Engineer: The target is a class II aldolase/adducin family protein from Mailhella, possibly one domain of it. Target sequence: MNGEGYVKYRLIHEDGPAPGHPQWQALNDLRSDLVKAGLVGALENGVGFGNVSLRAGEEGAFVISATATGHIPRLTPEHYALVSRCDIVGNTVWSCGPARASSESMTHAAVYGAAPGIGCVVHAHHRGLYEQLLAGKAPATDPGAAYGTPAMALSVAALVRAHPADGVIAMTGHQDGFLLYAPGVEHMRDLLAMLAQGYIPC
The starting binder is an 86-residue minibinder. Starting sequence: GAEELEKELSRVFRALRPRVFAILDAKPNPAVFETLQEYWQLHRQLYHLARMGEQGSPEFKRKYKRLMEVKKELLRLIEKAEREAQ

The predicted pose of the binder on its target:
Amino acid sequence: MNGEGYVKYRLIHEDGPAPGHPQWQALNDLRSDLVKAGLVGALENGVGFGNVSLRAGEEGAFVISATATGHIPRLTPEHYALVSRCDIVGNTVWSCGPARASSESMTHAAVYGAAPGIGCVVHAHHRGLYEQLLAGKAPATDPGAAYGTPAMALSVAALVRAHPADGVIAMTGHQDGFLLYAPGVEHMRDLLAMLAQGYIPC
Amino acid sequence: GAEELEKELSRVFRALRPRVFAILDAKPNPAVFETLQEYWQLHRQLYHLARMGEQGSPEFKRKYKRLMEVKKELLRLIEKAEREAQ
Repeated sequence: MNGEGYVKYRLIHEDGPAPGHPQWQALNDLRSDLVKAGLVGALENGVGFGNVSLRAGEEGAFVISATATGHIPRLTPEHYALVSRCDIVGNTVWSCGPARASSESMTHAAVYGAAPGIGCVVHAHHRGLYEQLLAGKAPATDPGAAYGTPAMALSVAALVRAHPADGVIAMTGHQDGFLLYAPGVEHMRDLLAMLAQGYIPC
Repeated sequence: GAEELEKELSRVFRALRPRVFAILDAKPNPAVFETLQEYWQLHRQLYHLARMGEQGSPEFKRKYKRLMEVKKELLRLIEKAEREAQ
């Protein structure tokens, strides 16, 4: 899996304390379960995949788990960053905290910007589920939109605007990758359970 | 308003969830699964409408009525499947 970390972007980062969030424990517990289920993790070559986030405040900021932490079964607050702002067209991320945000933050930002009712986003990888999504004709990003680029983020935003309540998006420019989005962590767990039973959101 | 609606809908789903997934994990049950899918979609659509301030709209009222019908059918199908499994 070679997409993460190869895309040039601008990061404006300030070191600072771990971001707080009232639902941080619920998100981190969800992430730990996703690692156990193989949806967040690390490849044999050590490259980490997947991340989770929660909307922070009204202006589209979010708390996100750092990339390249997939080998860690349970994170601490020091593994999270606050993304205060993204400029998708300008390919720029503003973050603060102990962890540095990556270009993967752009797709989370695209979701939060497209649907104000969404409070939780998961970026996951799983070959079987990805193939199931494609076979079931789940919403999918433009295959010409490379992962970690503004084009991918804009493709995600358009799909979310079409289905703003919750959903899943196959990331066709990103090997076995998909996004899930929901109003909150409890809803995300229910969406994951439905997906596991073969539900394909239209 | 919307927060109270979400709490009620989530409470109902959480109560049904263990029974539904026990049935589906044991063997395929298209009637249960299709009814669950409709319930889930209506739940999400009603929550979204409530957050947009549309709880008084004809669309909300129609979907809420349909949700109550689908809930009754889902319960009936769950009970049937549970009896057949004994």
Where on the target does it sit?

Analyst: On a helix with its neighboring loops. The helix offers Glu186, His187, Asp190, Leu191, Ala193, Met194 and Gln197, a mix of acidic, polar and greasy groups. The loops add Gly117, Pro164, Ala165, Asp166, Pro183, Tyr199, Ile200, Pro201 and Cys202. The binder meets this surface with its helices 1 and 2. Structures and changes in binding here are all computed; nothing has been measured.

Engineer: Start with Phe33→Leu, on helix 2. Does it make this a better binder?

Analyst: No, a worse one, by prediction. In the starting design, Phe33 lies against the target's Gln197, Gly198 and Tyr199. The model can't settle where Leu33 goes, so there are no new contacts to read. One inference is that leucine is smaller and has neither a ring nor a polar group to offer Tyr199. The starting design remains the running best.

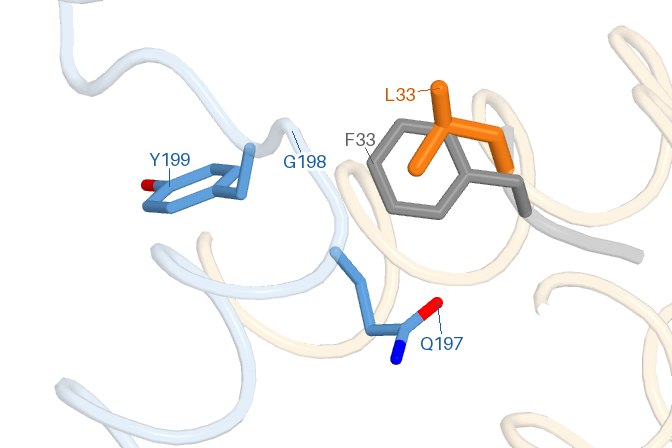
Close-up of Phe33→Leu, with the old side chain in gray, the new one in orange and the target's Gln197, Gly198 and Tyr199 in blue. Each close-up shows one of several predicted models, with close polar atoms joined by dashes; a bond that most other predictions lack is treated as absent in the text.

Engineer: Next is His48→Tyr, also on helix 2. What is the expected outcome relative to the running best?

Analyst: Likely improved. His48 touches the target's Pro164, and Tyr48 keeps that contact. Nearby, the binder's Trp40 gains a hydrogen bond to Asp166, and its Tyr47 now reaches Pro164 too. Tyrosine's larger ring probably suits the proline. Tyr48 is carried forward.

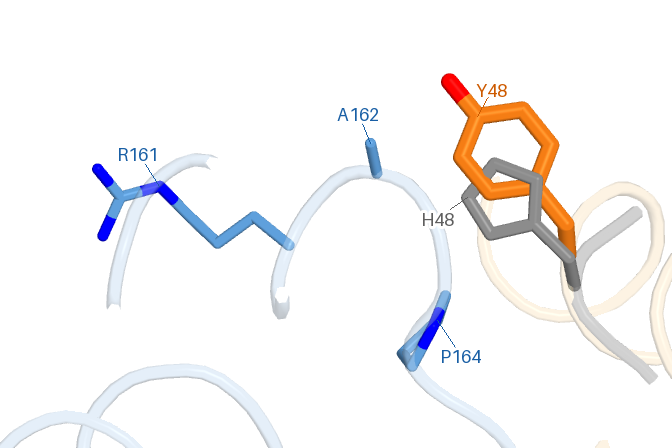
Close-up of His48→Tyr, with the old binder laid onto the new pose, near the target's Arg161, Ala162 and Pro164.

Engineer: Now two edits on helix 2 together, Gln37→Phe + Arg44→Lys. Keep, cut, or indifferent?

Analyst: Cut; predicted binding worsens by a wide margin. Gln37 rests on Tyr199. Arg44 does more: it forms a salt bridge with the target's Asp166, hydrogen-bonds to that residue's backbone and touches His163. Neither replacement is placed with confidence. Lysine keeps the positive charge but has fewer hydrogen-bonding groups than arginine, which may matter here. The round can't say which edit does the harm, and the running best stands.

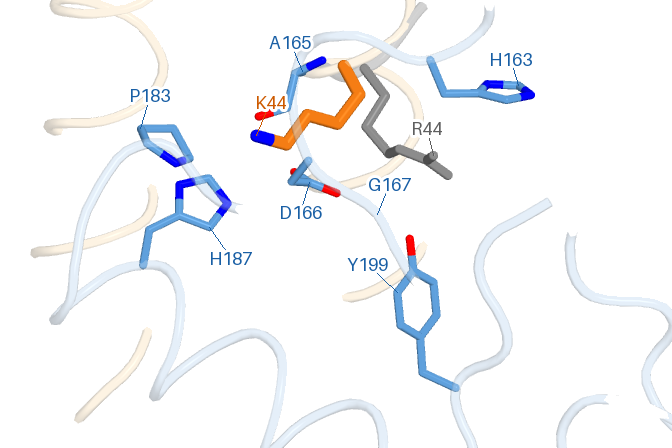
Close-up of Arg44→Lys, with the variant laid onto the earlier design's pose, near target residues including His163, Asp166, Pro183 and Tyr199.

Engineer: On helix 1, take Phe13→Arg + Leu24→Phe. Is the variant an improvement or a regression over the running best?

Analyst: A regression, and a large one in the predictions. Phe13 sits against the target's Asp190, and Leu24 against Gln197; both new side chains lack a dependable position. An arginine could in principle pair with Asp190, but the binder's Arg17 already does, so a second charge may add little. The edits aren't separated, and neither is kept.

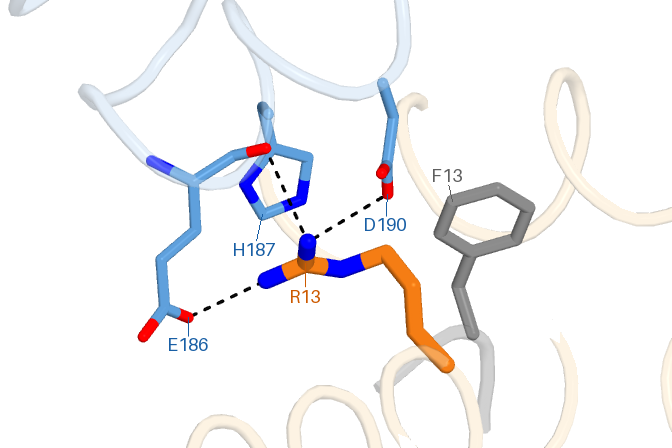
Close-up of Phe13→Arg, near the target's Glu186, His187 and Asp190.

Engineer: This round joins Arg17→Met on helix 1 + Tyr48→Trp on helix 2. A better binder?

Analyst: No, a much worse one, as modelled. Arg17 holds a salt bridge with Asp190, and Tyr48 covers Pro164. The model is unsure of both replacements. Methionine has no charge to offer Asp190, a plausible part of the loss, though the tryptophan could contribute as well. The running best is unchanged.

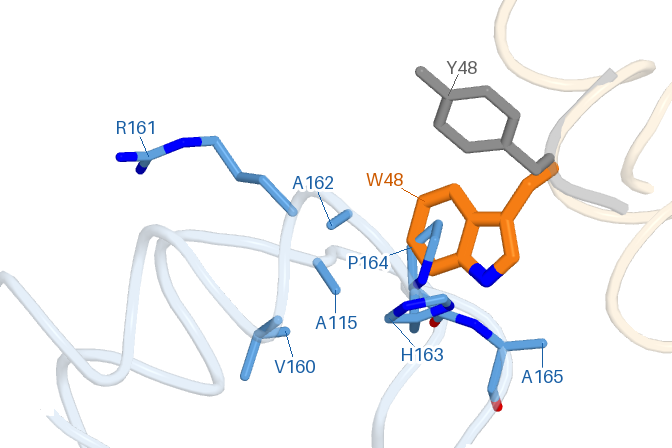
Close-up of Tyr48→Trp, with the variant laid onto the earlier design's pose, near target residues including Arg161, His163, Pro164 and Ala165.

Engineer: Ala26→Lys on helix 1 + Phe33→Lys on helix 2. What outcome do you expect?

Analyst: Likely improved, and by a large step. Position 26 has no steady target contact before or after. Lys33 still lies against Tyr199, and its backbone hydrogen-bonds to that residue, but Phe33's contacts with Gln197 and Gly198 go.

The whole pose also shifts. Phe13 reaches Met194, and Arg14 trades its salt bridge with Glu186 for one with Asp190. Glu6 leaves Pro183, and Trp40 loses its hydrogen bond to Asp166. The new pose may matter more than either lysine side chain, but the contacts don't settle it. Both lysines are carried forward.

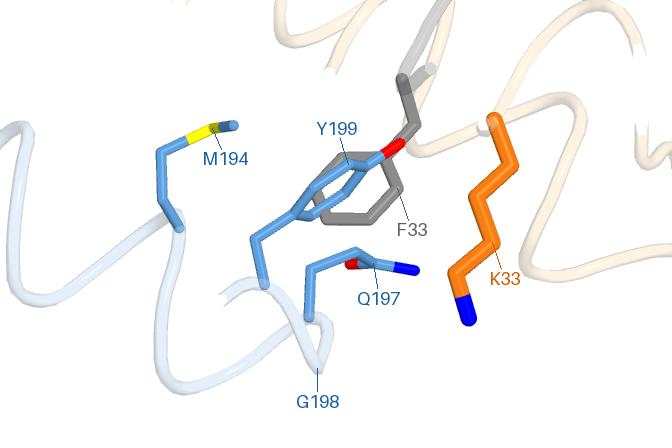
Close-up of Phe33→Lys, near the target's Met194, Gln197, Gly198 and Tyr199.

Engineer: Arg17→Leu, alone this time. Keep, cut, or indifferent?

Analyst: Cut; binding is predicted to fall sharply. Arg17 now touches Asp190, Ala193 and Met194 and keeps its salt bridge with Asp190. Leu17 only grazes Asp190 and Met194. Arg14 gains a salt bridge with Glu186 and Arg51 meets Gly117, while Trp40 loses Ile200. The likely reason is that leucine can't answer Asp190's charge. As a single edit, this is a clean test of the position. Arg17 stays.

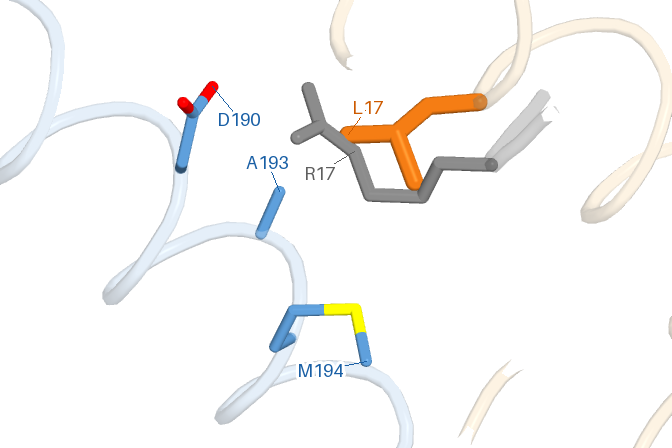
Close-up of Arg17→Leu, near the target's Asp190, Ala193 and Met194.

Engineer: Trp40→Glu, in the middle of helix 2. Improvement or regression?

Analyst: A regression, again large by prediction. Trp40 spans Leu191, Met194, Tyr199, Ile200 and Pro201 on the target. Glu40 gets no reliable placement. A charged side chain without a ring is presumably a poor match for so greasy a patch. This edit also stands alone, so the loss belongs to it. Trp40 stays in the running best.

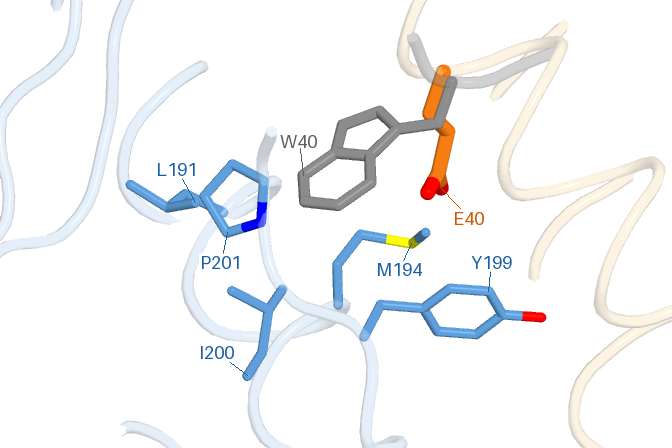
Close-up of Trp40→Glu, with the variant laid onto the earlier design's pose, near the target's Leu191, Met194, Tyr199, Ile200 and Pro201.

Engineer: Arg17→Asp + Tyr47→Arg, one on each helix. Does the pair make a better binder?

Analyst: No, a far worse one in the model. Arg17 has the contacts just described, and Tyr47 rests on Pro183 and His187. Neither new side chain is modelled with confidence. Aspartate would set a negative charge facing Asp190's own, which fits the loss seen with leucine at 17. What arginine does at 47 remains unknown. Neither edit is kept.

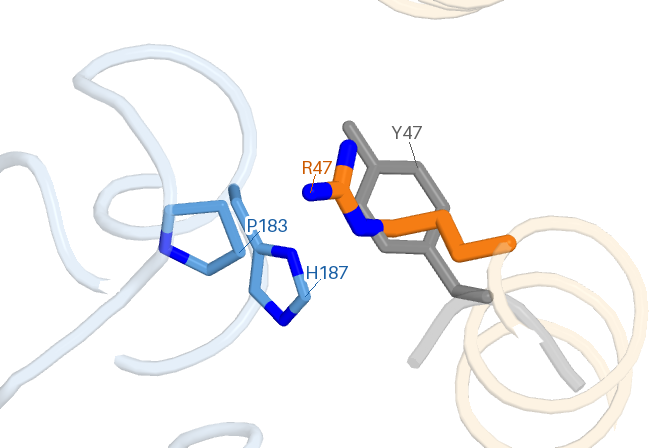
Close-up of Tyr47→Arg, near the target's Pro183 and His187.

Engineer: Two milder swaps on helix 2, Trp40→Phe + Tyr47→Phe. What is the expected result against the running best?

Analyst: Likely impaired, though without the collapse of the last few rounds. Phe40 holds Leu191, Met194 and Tyr199 and touches Asp190, but loses Ile200 and Pro201. Phe47 keeps Pro183 and His187. Several hydrogen bonds appear, from Lys33 to the backbone of Gln197 and from Gln41 and Arg44 to Tyr199, while Asp25 loses its own to Gln197. The smaller ring at 40 may cover too little, but the edits came together. The running best holds.

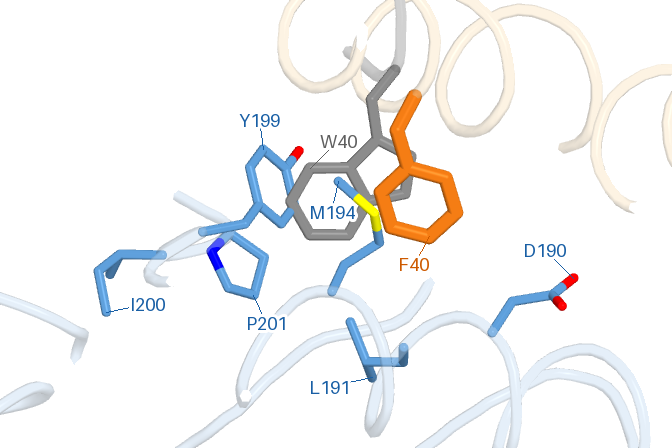
Close-up of Trp40→Phe, near target residues including Leu191, Met194, Tyr199, Ile200 and Pro201.

Engineer: Asp25→Leu on helix 1 + Leu36→Tyr on helix 2. Your call?

Analyst: Cut; the computed binding is much worse. Asp25 hydrogen-bonds to the target's Gln197, and Leu36 sits against Met194 and Tyr199. The model places neither replacement firmly. Leucine's side chain can't form that hydrogen bond, and tyrosine is bulkier than leucine, so either could hurt. The round doesn't tell them apart, and both originals stay.

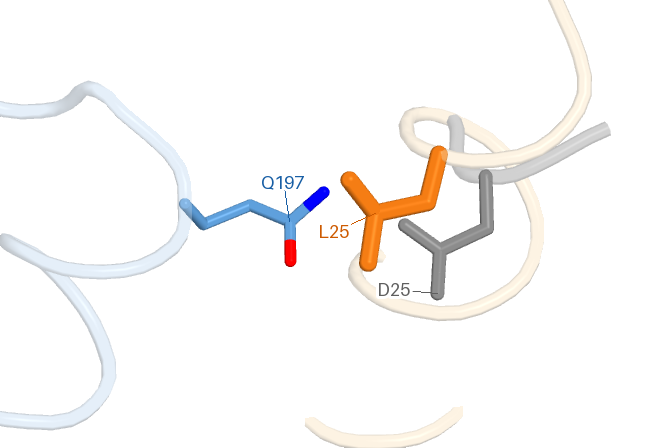
Close-up of Asp25→Leu, with the variant laid onto the earlier design's pose, near the target's Gln197.

Engineer: Phe21→Asn on helix 1 + Lys33→Trp on helix 2. Improvement or regression?

Analyst: A regression, predicted to be large. Phe21 covers Ala193, Met194 and Gln197, while position 33 contacts Tyr199. Confidence is lacking for both new side chains. Asparagine is small and polar, probably a weak substitute for a ring against Ala193 and Met194. Tryptophan's share can't be isolated. The running best carries on unchanged.

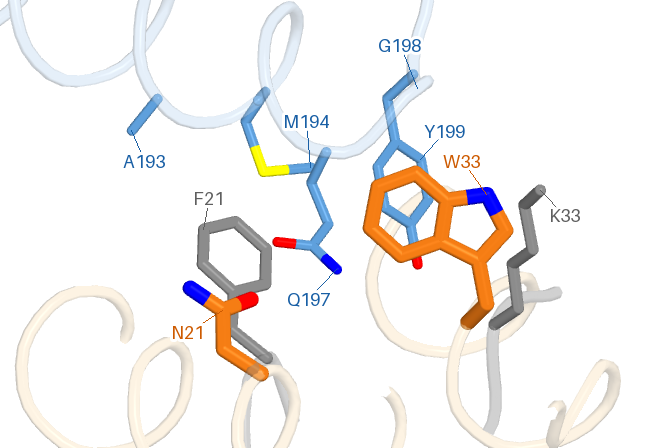
Close-up of Phe21→Asn + Lys33→Trp, with the variant laid onto the earlier design's pose, near the target's Ala193, Met194, Gln197, Gly198 and Tyr199.

Engineer: Phe21→Tyr + Leu24→Val, both on helix 1. A better binder?

Analyst: No, a much worse one by prediction. Tyr21 keeps a ring but adds a hydroxyl, which may sit badly against Ala193 and Met194. Leu24 has only marginal contact with Gln197 and Tyr199 to begin with, so valine seems to have less to lose, but that is a guess. Neither new residue has a trustworthy pose, and neither is adopted.

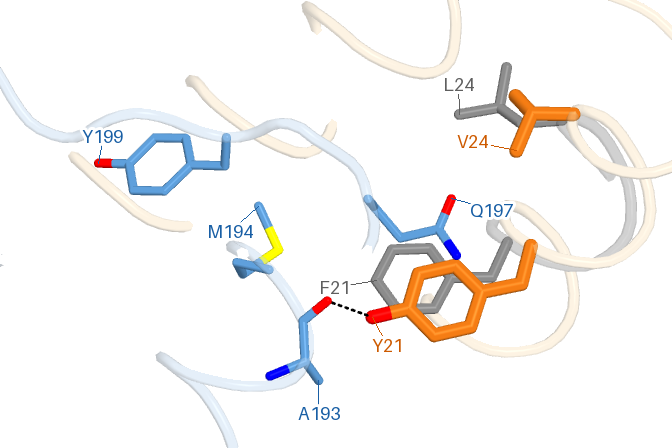
Close-up of Phe21→Tyr + Leu24→Val, near the target's Ala193, Met194, Gln197 and Tyr199.

Engineer: Gln37→Ile, a single edit on helix 2. What do you expect?

Analyst: Likely impaired, and badly. Yet Ile37 keeps Tyr199 and adds Met194, and Glu6 gains a hydrogen bond to His187. On the other side, Arg17 no longer rests on Asp190 or Met194, and Asp25 loses its bond to Gln197. Giving up glutamine's polar side chain may be the problem; contact with Tyr199 alone evidently isn't enough. Gln37 stays.

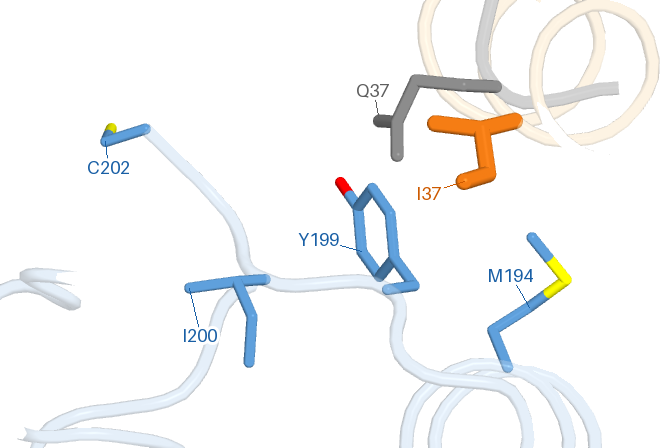
Close-up of Gln37→Ile, near the target's Met194, Tyr199, Ile200 and Cys202.

Engineer: Phe21→Val on helix 1 + Gln41→Tyr on helix 2. Keep, cut, or indifferent?

Analyst: Cut; binding is expected to worsen greatly. Val21 keeps only a faint touch on Gln197, and Tyr41 loses Gln41's contact with Cys202. Arg17 also loses its salt bridge with Asp190, while Trp40 picks up His187 and Asp190. Valine is probably too small to fill phenylalanine's place, though Tyr41 may share the blame. The running best is kept.

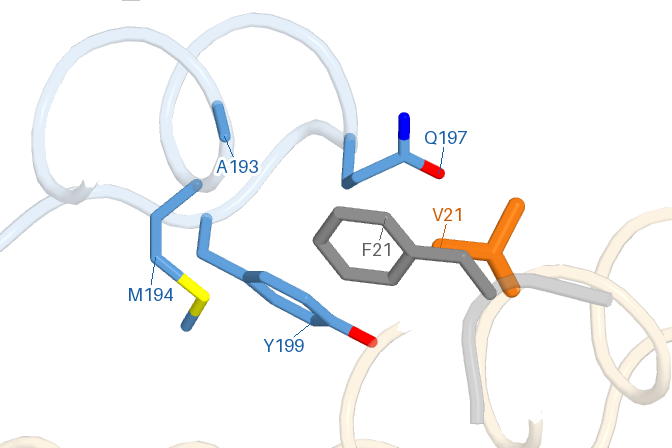
Close-up of Phe21→Val, near the target's Ala193, Met194, Gln197 and Tyr199.

Engineer: Ser10→Asp on helix 1 + Gln37→Asn on helix 2. Improvement or regression over the running best?

Analyst: An improvement, in the predictions. Ser10 has no steady contact, whereas Asp10 hydrogen-bonds to His187, at the cost of lying close to the like-charged Asp190. Asn37 stays on Tyr199 and remains polar. Gln41 gains a hydrogen bond to the backbone of Ile200, and Arg51 meets Gly117; Arg17 leaves Ala193, and Asp25 loses its bond to Gln197. The new bond to His187 plausibly helps, but the edits aren't separated. Both are carried forward.

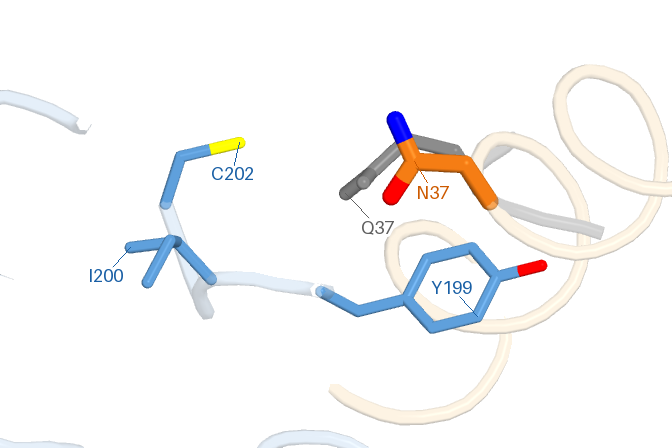
Close-up of Gln37→Asn, near the target's Tyr199, Ile200 and Cys202.

Engineer: Which design ends up best?

Analyst: This last one, predicted to bind far better than the start. It carries Ser10→Asp, Ala26→Lys, Phe33→Lys, Gln37→Asn and His48→Tyr. Final sequence: GAEELEKELDRVFRALRPRVFAILDKKPNPAVKETLNEYWQLHRQLYYLARMGEQGSPEFKRKYKRLMEVKKELLRLIEKAEREAQ

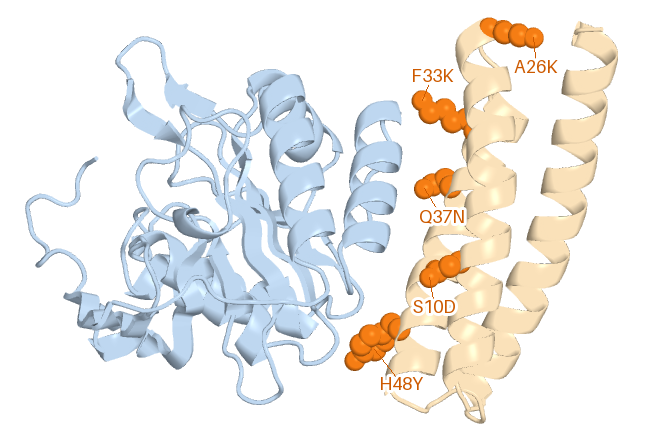
The whole final complex, with the target in pale blue, the binder in pale orange and the side chains that differ from the start as orange spheres.

Engineer: So what does this target want from a binder?

Analyst: The predictions favor a positive charge facing Asp190. Arginine at 17 is the best-supported choice: leucine fails there alone, and methionine and aspartate fail in pairs. Arg44 appears to play a similar part at Asp166, though lysine was tried only alongside another edit.

They also favor large aromatic groups on the greasy surface. Trp40 covers Leu191, Met194, Tyr199, Ile200 and Pro201; glutamate fails there alone, and phenylalanine loses in a pair. Phe21 belongs on Ala193 and Met194, since asparagine, tyrosine and valine all lose, though always with a partner edit. Tyrosine at 48 beats histidine beside Pro164.

Around Tyr199, greasier is not better. At 37, isoleucine fails alone and phenylalanine in a pair, while asparagine sits in a winning pair. At 33, leucine is worse than phenylalanine, and lysine appears in a winning pair. Asp10, facing His187, looks useful but is unproven on its own.

What to avoid is removing the charge at 17, putting a charge at 40, or trading polar for greasy at 37. Positions 13, 24, 25, 36, 41 and 47 changed only in losing pairs, so their own preferences stay open.